Our target is a death-on-curing family toxin of a type II toxin-antitoxin system, from Gemmata sp. JC673.

Target sequence: MTFLTVEQILEIHTEVIRLHGGDPAVHDHGLIESAAYQPQATFDGRYLNPTLPDMASALGFSLTSNHGFKDGNKRIGFTAMDVFLRLNGYKVEADVDDAERVALAVAAHQMNRNDFTEWVRAHIVPLTTE

The binder is an antibody Fv, with heavy chain HC and light chain LC, each numbered straight through from its first residue.

Starting design: VH: EVQLVESGGGLVQPGGSLRLSCAASGFKYSKYIMHWVRQAPGKGLEWVAYILTSTSGTSYADSVKGRFTISADTSKNTAYLQMNSLRAEDTAVYYCARFEVSFIVPYEKMYWGQGTLVTVSS VL: DIQMTQSPSSLSASVGDRVTITCRASQSFLGFLAWYQQKPGKAPKLLIYSFDILESGVPSRFSGSRSGTDFTLTISSLQPEDFATYYCQQSDSSYLTFGQGTKVEIK

Computed backbone of the complex, before any changes:
Amino acid sequence: MTFLTVEQILEIHTEVIRLHGGDPAVHDHGLIESAAYQPQATFDGRYLNPTLPDMASALGFSLTSNHGFKDGNKRIGFTAMDVFLRLNGYKVEADVDDAERVALAVAAHQMNRNDFTEWVRAHIVPLTTE
Amino acid sequence: EVQLVESGGGLVQPGGSLRLSCAASGFKYSKYIMHWVRQAPGKGLEWVAYILTSTSGTSYADSVKGRFTISADTSKNTAYLQMNSLRAEDTAVYYCARFEVSFIVPYEKMYWGQGTLVTVSS
Amino acid sequence: DIQMTQSPSSLSASVGDRVTITCRASQSFLGFLAWYQQKPGKAPKLLIYSFDILESGVPSRFSGSRSGTDFTLTISSLQPEDFATYYCQQSDSSYLTFGQGTKVEIK
């Protein structure tokens, strides 16, 4: 299992801001660190998020809702989640408008963590299809 | 369906000017990166310039800086390459290529036009 | 800036051969790499994007893979229509970077 580092998340955010515009500033570095840790969090030697969809959802939800960046929190949540999945042999496959709708719902507290996880599980596919 | 169509190529003398156009249709997003890429006869692909419509940012290859200007008119879904002070080594097929700046994954897929020929010859 | 070193520059192969073309990035990156096929007098044709995603309509004998900073295009069983020049292209920086090209010729 390959996890994103805080440095990698910051690199992805820089690219998100370059492409979409906005202020690249970090609002609260601790919130970014907390989100980056969520996928690999353990209790009693076991992952708190035991499956790849659980880990991906934890990362995407936390980055979107924690508001660690001044701008681009919704986009960094989905982009970092997709990069994490790709590093682990999967990707998000979803209609772009549906993904944006879901990101907005998470940011507005209209979709909880469990519902977001179910959406993620339904839209993960393997990178390699022959 | 998405389509990019280049136009404005032709024969021009050294020192002359041409303006290339790249008309886009069928694309969903208003934010995009438009590239110009050229290929001289018998040579590989060479990146020329880009424009990032979200910030109006531009960048140019060293071989064309000061002579070429990229621009976009988003109301017409068209990008342009103004080529001034043309030289024989600018002879190439010029392609426009576009990344949509989407919510999920930027740079996932690039769409290409079919190219327009620019010949710079006496 | 990321530099792409494509190898080999040319190769000769027979119909039915397994062909492998490699692009090496000068540094690690989190972005995406594409592979293109080009025949004389034609525009480049997208084969693979995002390292290993096959473009619609491209035969399944084409595949892409990544190991660290090494990206590989594989043709599992070369067909007569596959004799062409192949380019890799990275797209996760400020501008496009193309490999130098690999000409695949009939033996």

Every structure and every outcome here is a computer prediction; nothing has been measured in the lab.

## Trial 1: HC K31H/L52Y/P106M

This mutant changes one residue in each heavy-chain loop. In the starting design, which is our first working design, K31 in CDR-H1 sits close to target R75, positive beside positive. L52 in CDR-H2 and P106 in CDR-H3 both rest against target L19.

The mutant scores below the working design, which stays in place. The model doesn't settle on a trustworthy placement for the new side chains, so there are no new contacts to read. One possible reason is that Y52 is much bulkier than leucine where it meets L19, but the three substitutions came together and we can't divide the blame.

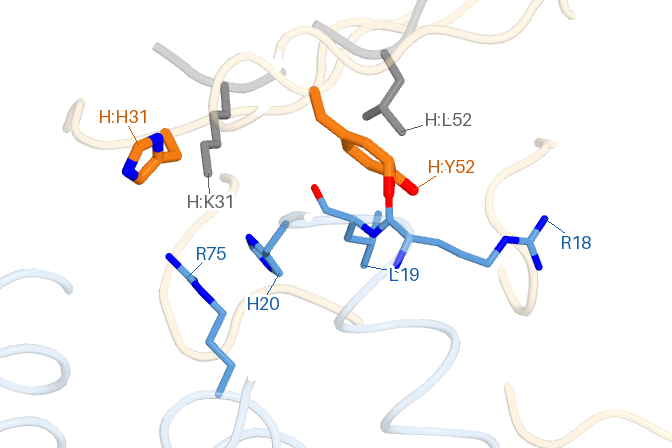
HC L52Y and K31H near target R18, L19, H20 and R75, with old side chains in gray, new ones in orange and target residues in blue. Throughout, dashed lines are the polar contacts of just the one model drawn; only those that persist from model to model count as bonds in the text.

## Trial 2: HC F103Y/V105K

Now we move to CDR-H3. F103 is buried in a broad contact with target K74, R75, F78, A99, E100 and A103. Its neighbor V105 only grazes target D82 and R86. The substitutions add a hydroxyl to the first and a positive charge to the second.

In silico, this mutant underperforms, and the working design is kept. Again the modelled pose is too uncertain to say where Y103 and K105 go. A lysine arriving near R86 could be unwelcome, though D82 is close by too, so the contacts leave the cause open.

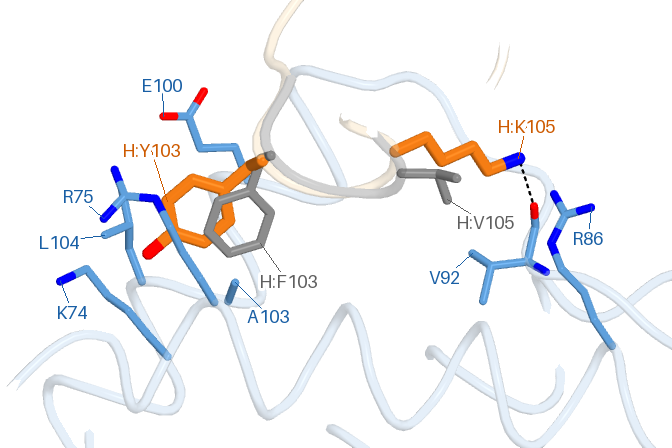
HC F103Y and V105K, with target K74, R75, R86, V92, E100, A103 and L104 drawn.

## Trial 3: HC F103S

Here F103 changes alone. The substitution trades the large aromatic ring, with all the contacts just described, for a small polar serine.

Predicted binding is weaker than for the working design, which we keep. The placement of S103 isn't reliable enough to interpret. Still, this is a single substitution, so the loss belongs to it, and the likely reason is size: on this background, serine is too small to replace what the ring covers.

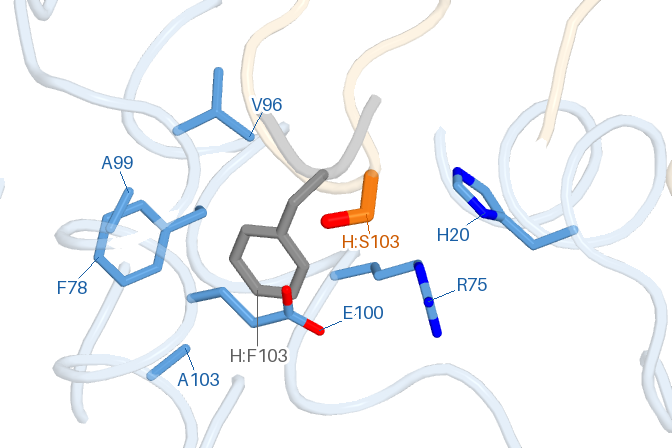
HC F103S, with the mutant laid onto the earlier design's pose, beside target H20, R75, F78, V96, A99, E100 and A103.

## Trial 4: HC L52V, LC L30I/S50K

This mutant reaches across both chains. HC L52 packs against target L19. LC L30, in CDR-L1, sits against target Q8 and I12. LC S50, in CDR-L2, lies at the edge of target R86.

The mutant is a poorer predicted binder, and the working design doesn't change. Its contacts can't be read with confidence. The first two substitutions keep a greasy side chain, whereas S50K brings a positive charge toward an arginine, which may be the costly step. With three changes at once, that remains a guess.

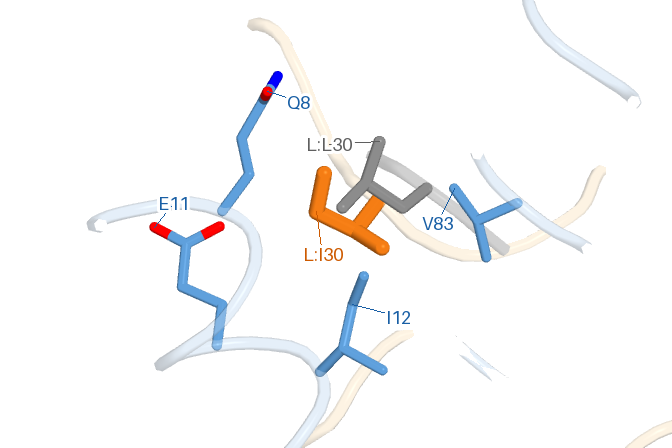
LC L30I, with target Q8, E11, I12 and V83 drawn.

## Trial 5: LC L96Y

L96 sits in CDR-L3 and has no lasting contact with the target. The substitution puts a larger aromatic residue with a hydroxyl in its place.

The mutant scores level with the working design, so we don't carry it forward. Y96 just reaches target R18, and HC K31 is no longer close to target R75. So slight a new touch probably explains why the prediction hardly moves.

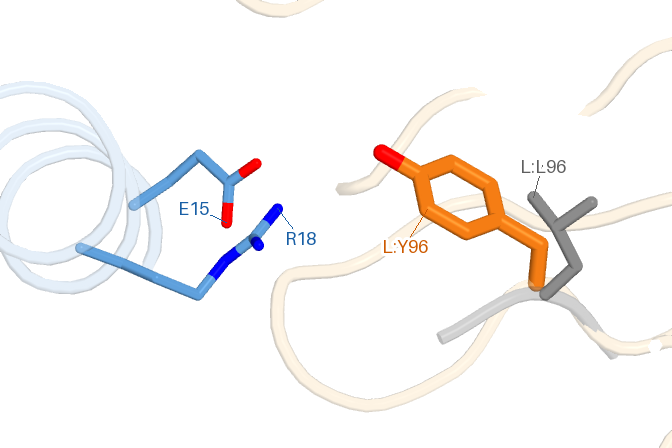
LC L96Y near target E15 and R18, with the old binder laid onto the new pose.

## Trial 6: HC S54N, LC S94G

HC S54, in CDR-H2, uses its side chain to hydrogen-bond to the backbone of target L19. LC S94, in CDR-L3, brushes target R18. Asparagine replaces the first and glycine the second.

Predicted binding weakens, and the working design stands. No dependable pose emerges for either new residue. Asparagine can still hydrogen-bond but is larger than serine, so it may not fit the same spot; the glycine could equally be responsible.

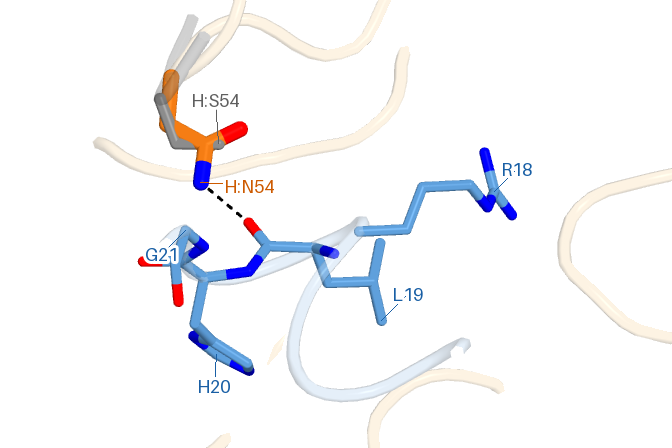
HC S54N, with target R18, L19, H20 and G21 drawn.

## Trial 7: LC G31V/S93R

Both substitutions are in the light chain. G31, in CDR-L1, has no steady contact. S93, in CDR-L3, lightly touches target E15 and R18.

This mutant outperforms the working design in silico and replaces it. V31 now packs against target R86 and L87, while R93 still only skims E15. Elsewhere, HC E108 gains a salt bridge with target K91. A plausible reason is that valine supplies a nonpolar surface where glycine had no side chain, though we can't separate its effect from that of R93.

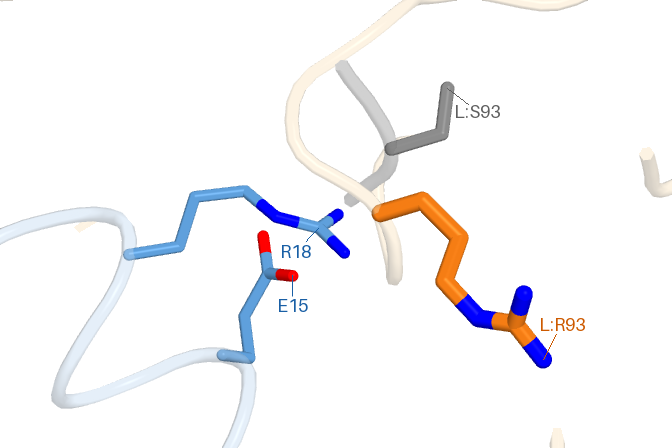
LC S93R, with target E15 and R18 drawn.

## Trial 8: HC I104L, LC I53D/D92Y

In the new working design, HC I104 packs against target V92, A94 and A99 from CDR-H3. LC I53, in CDR-L2, lies against target K91 and L127. LC D92, in CDR-L3, barely meets target E15, acid facing acid.

The three substitutions together are predicted to strengthen binding, and this mutant becomes the working design. L104 shifts to target F78, V96 and A99. D53 forms a salt bridge with K91, and Y92 lightly touches E11, I12 and E15. The charges now look better matched, with an acid facing K91 and one fewer acid near E15, but the credit is shared.

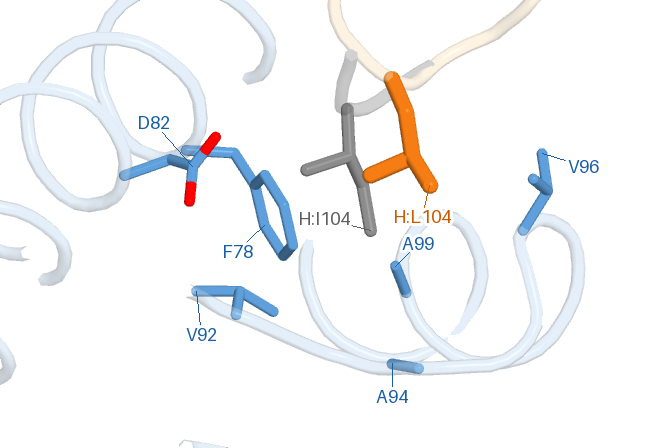
HC I104L, with target F78, D82, V92, A94, V96 and A99 drawn.

## Trial 9: LC Y92F

Y92, newly arrived, has only light contact with target E11, I12 and E15. This substitution removes its hydroxyl and keeps the ring.

The prediction puts the two designs about even, so Y92 stays. F92 packs more firmly on I12 and E15, and LC R93 forms salt bridges with E11 and E15. In exchange, LC S94 loses its hydrogen bonds to E15. Those gains and losses may roughly cancel.

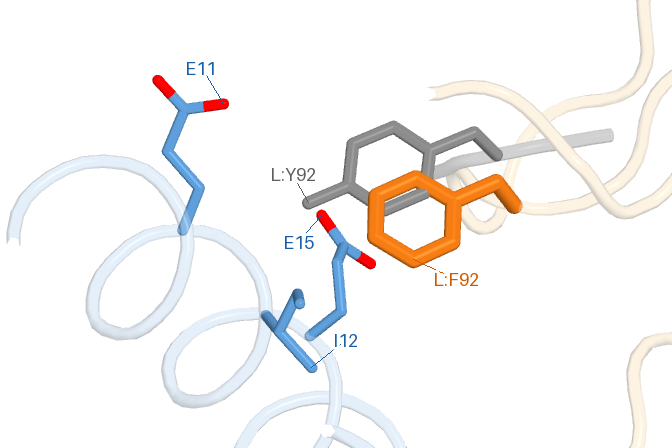
LC Y92F, with target E11, I12 and E15 drawn.

## Trial 10: HC S54G/Y107D

HC S54 still holds the backbone of target L19 through its side chain. HC Y107, in CDR-H3, hydrogen-bonds to target E15 and packs against E15 and L19. The mutant has glycine and aspartate there instead.

It scores below the working design and is dropped. Neither new residue keeps a steady contact. HC K31 does gain a hydrogen bond to the backbone of H20, and LC Y92 packs on I12, but HC L104 leaves V96. The likely reason is the loss of both anchors, with an acid at 107 poorly suited to a site beside E15.

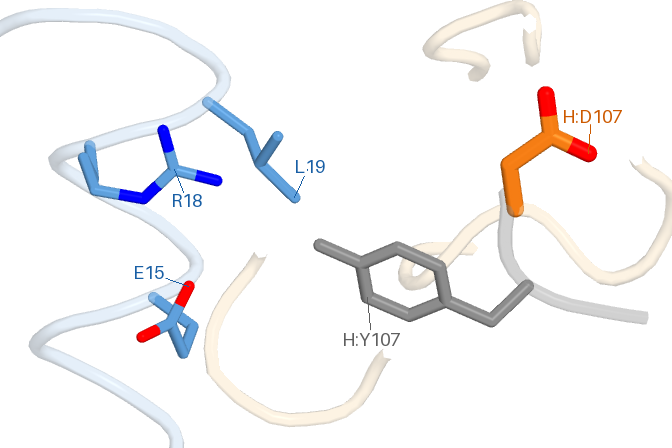
HC Y107D, with target E15, R18 and L19 drawn.

## Trial 11: LC F29Y

F29, in CDR-L1, packs on target Q8 and E11. The substitution adds a single hydroxyl to its ring.

The mutant is a poorer predicted binder, and F29 remains. Y29 keeps E11 but loses Q8, while LC R93 now packs on R18. The added polarity may disturb a contact that the plain ring makes better.

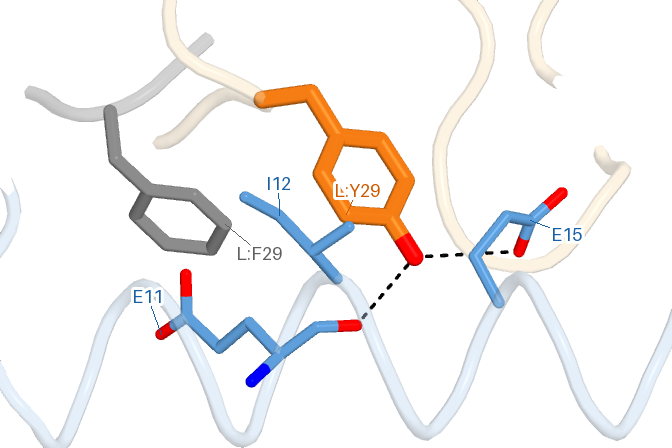
LC F29Y near target E11, I12 and E15, with the old binder laid onto the new pose.

## Trial 12: LC S50R/D52E/D53T

All three substitutions fall in CDR-L2. S50 hydrogen-bonds to target R86. D52 packs on L127 and T128 and also hydrogen-bonds to the backbone of T128. D53 holds its salt bridge with K91.

The predicted result is a near tie, and the working design is unchanged. R50 pairs with D82 but crowds R86 with like charge. E52 takes over salt bridges with R86 and K91, and T53 hydrogen-bonds to R86. HC V101 gains L19 as HC L104 loses F78. The acid has in effect moved from 53 to 52, which may be why so much change yields so little.

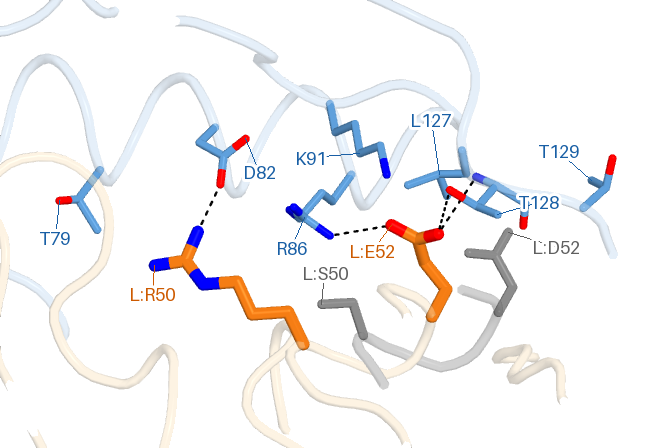
LC D52E and S50R, with target T79, D82, R86, K91, L127, T128 and T129 drawn.

## Trial 13: LC F32E

F32, in CDR-L1, packs on target R86. Glutamate would put a negative charge near that arginine.

Predicted binding is essentially unchanged, and F32 is kept. E32 finds no steady contact, so the hoped-for charge pairing doesn't appear in the model. LC V31 leaves R86, and LC F51 and D52 leave L127, but LC F29 picks up I12 and V83, and HC S54 packs on H20. These compensating shifts could explain the tie.

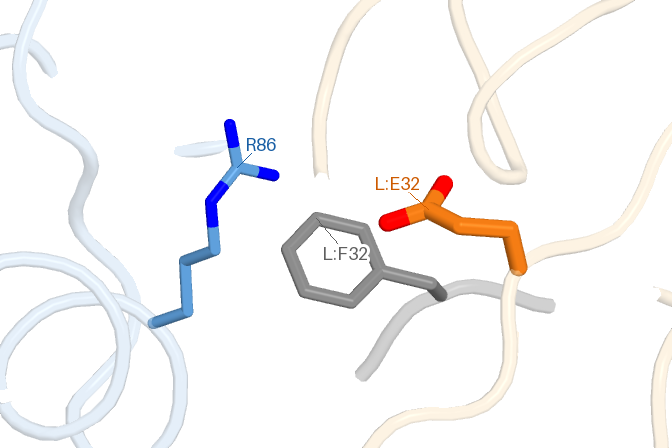
LC F32E, with target R86 drawn.

## Trial 14: LC L96Y

The substitution from trial 5 returns on the current working design. L96 still has no steady target contact.

This time the mutant scores above the working design and takes its place. Y96 both hydrogen-bonds to and packs on target R18. HC V101 gains L19, and LC R93 gains a salt bridge with E11. The firmer hold on R18 probably matters, and it suggests that the surrounding residues decide whether this tyrosine pays off.

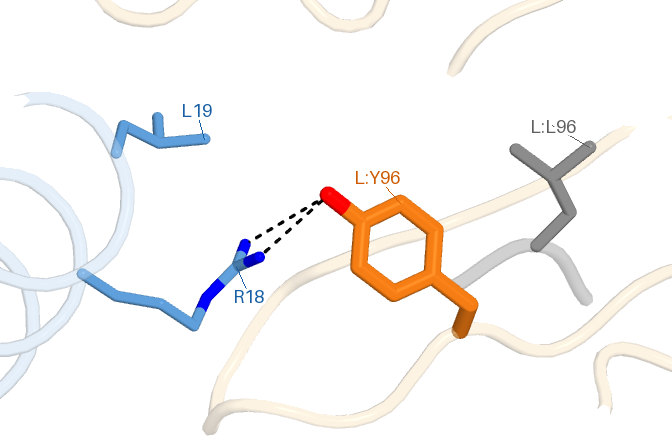
LC L96Y, with target R18 and L19 drawn.

## Trial 15: LC F51D/D52S

We return to CDR-L2. F51 packs on target R86 and L127. D52 forms a salt bridge with K91, packs on L127 and hydrogen-bonds to the backbone of T128.

The mutant falls far below the working design, which we retain. D51 has no steady contact, and S52 keeps only a hydrogen bond to the backbone of L127. New packing by LC F29 and Y92 doesn't make up for it. The probable reason is the combined loss of greasy contact and of the charge pair with K91.

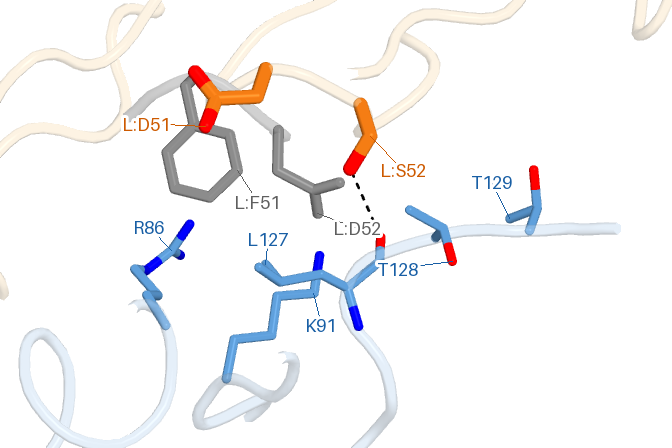
LC D52S and F51D, with target R86, K91, L127, T128 and T129 drawn.

## Trial 16: HC K31R, LC F32Y/S94A

HC K31 is still close to target R75, like charge near like. LC F32 now packs on V83. LC S94 packs on R18, and its backbone hydrogen-bonds to E15.

In silico, this mutant underperforms by a wide margin, so none of its substitutions goes forward. R31 hydrogen-bonds to the backbone of H20 yet stays near R75, Y32 still packs on V83, and A94 keeps only R18. LC Y92 loses its hydrogen bond to E11. These modest losses don't really account for so large a drop.

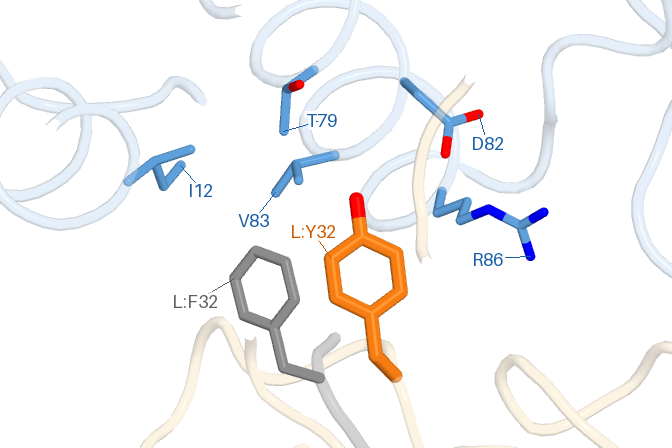
LC F32Y, with target I12, T79, D82, V83 and R86 drawn.

## Trial 17: HC F103S

The substitution from trial 3 is made again, now on the current working design. F103 still covers target K74, R75, F78, A99, E100 and A103.

Predicted binding is stronger, and the mutant becomes the working design. S103 hydrogen-bonds to E100, and its backbone does so to R75. HC L104 leaves V96 but now packs on A103, and its backbone hydrogen-bonds to T79. HC Y107 gains R86, while LC F32 loses V83. Perhaps L104 now fills space the ring once took, leaving serine free for polar contacts.

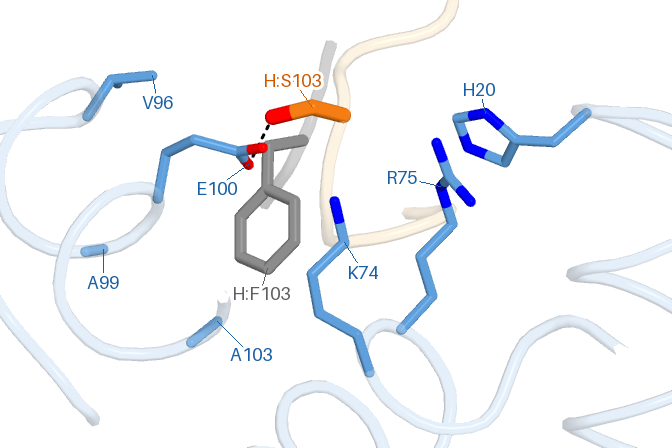
HC F103S, with target H20, K74, R75, V96, A99, E100 and A103 drawn.

## What this target wants

That last working design is the best overall, and it is predicted to bind far better than the starting design.

Final design: VH: EVQLVESGGGLVQPGGSLRLSCAASGFKYSKYIMHWVRQAPGKGLEWVAYILTSTSGTSYADSVKGRFTISADTSKNTAYLQMNSLRAEDTAVYYCARFEVSSLVPYEKMYWGQGTLVTVSS VL: DIQMTQSPSSLSASVGDRVTITCRASQSFLVFLAWYQQKPGKAPKLLIYSFDDLESGVPSRFSGSRSGTDFTLTISSLQPEDFATYYCQQSYRSYYTFGQGTKVEIK

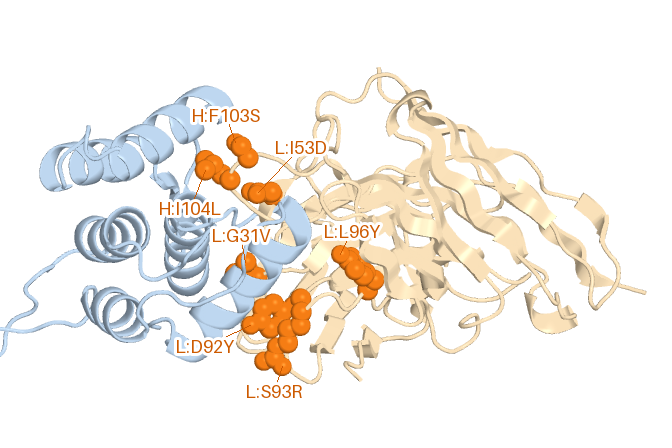
The whole final complex, with the target in pale blue, the binder in pale orange, and side chains that differ from the start as orange spheres.

On the heavy chain, the predictions favor nonpolar side chains around target L19, where I33, L52, F99, V101 and P106 gather. L104 reaches further, to F78, A99 and A103. Position 54 seems to want serine, for the backbone of L19, since both mutants that change it score lower, though each carries a second substitution. Position 103 depends on its surroundings: serine hurts early and helps late, after several other changes, so we can't name the one that turns it.

On the light chain, target R86 and K91 favor acids in CDR-L2. D52 and D53 supply them, and the near tie in trial 12 suggests that the acid can shift between the two positions. F51 adds nonpolar cover on L127. Losing F51 and D52 together is very costly in the predictions, though we can't say which matters more. Y96 suits R18, at least in the later background, and R93 suits E11. Position 29 favors a plain aromatic ring over tyrosine.

What to avoid follows from charge and size. The predictions give little support to an acid beside E15 or an extra positive charge near R86, although neither was tested alone. HC K31 stays unresolved: it sits near R75 in several models, yet both mutants that replace it score lower, always with other substitutions. The broader lesson is to retest a substitution when its neighbors change, because L96Y and F103S each fare differently the second time.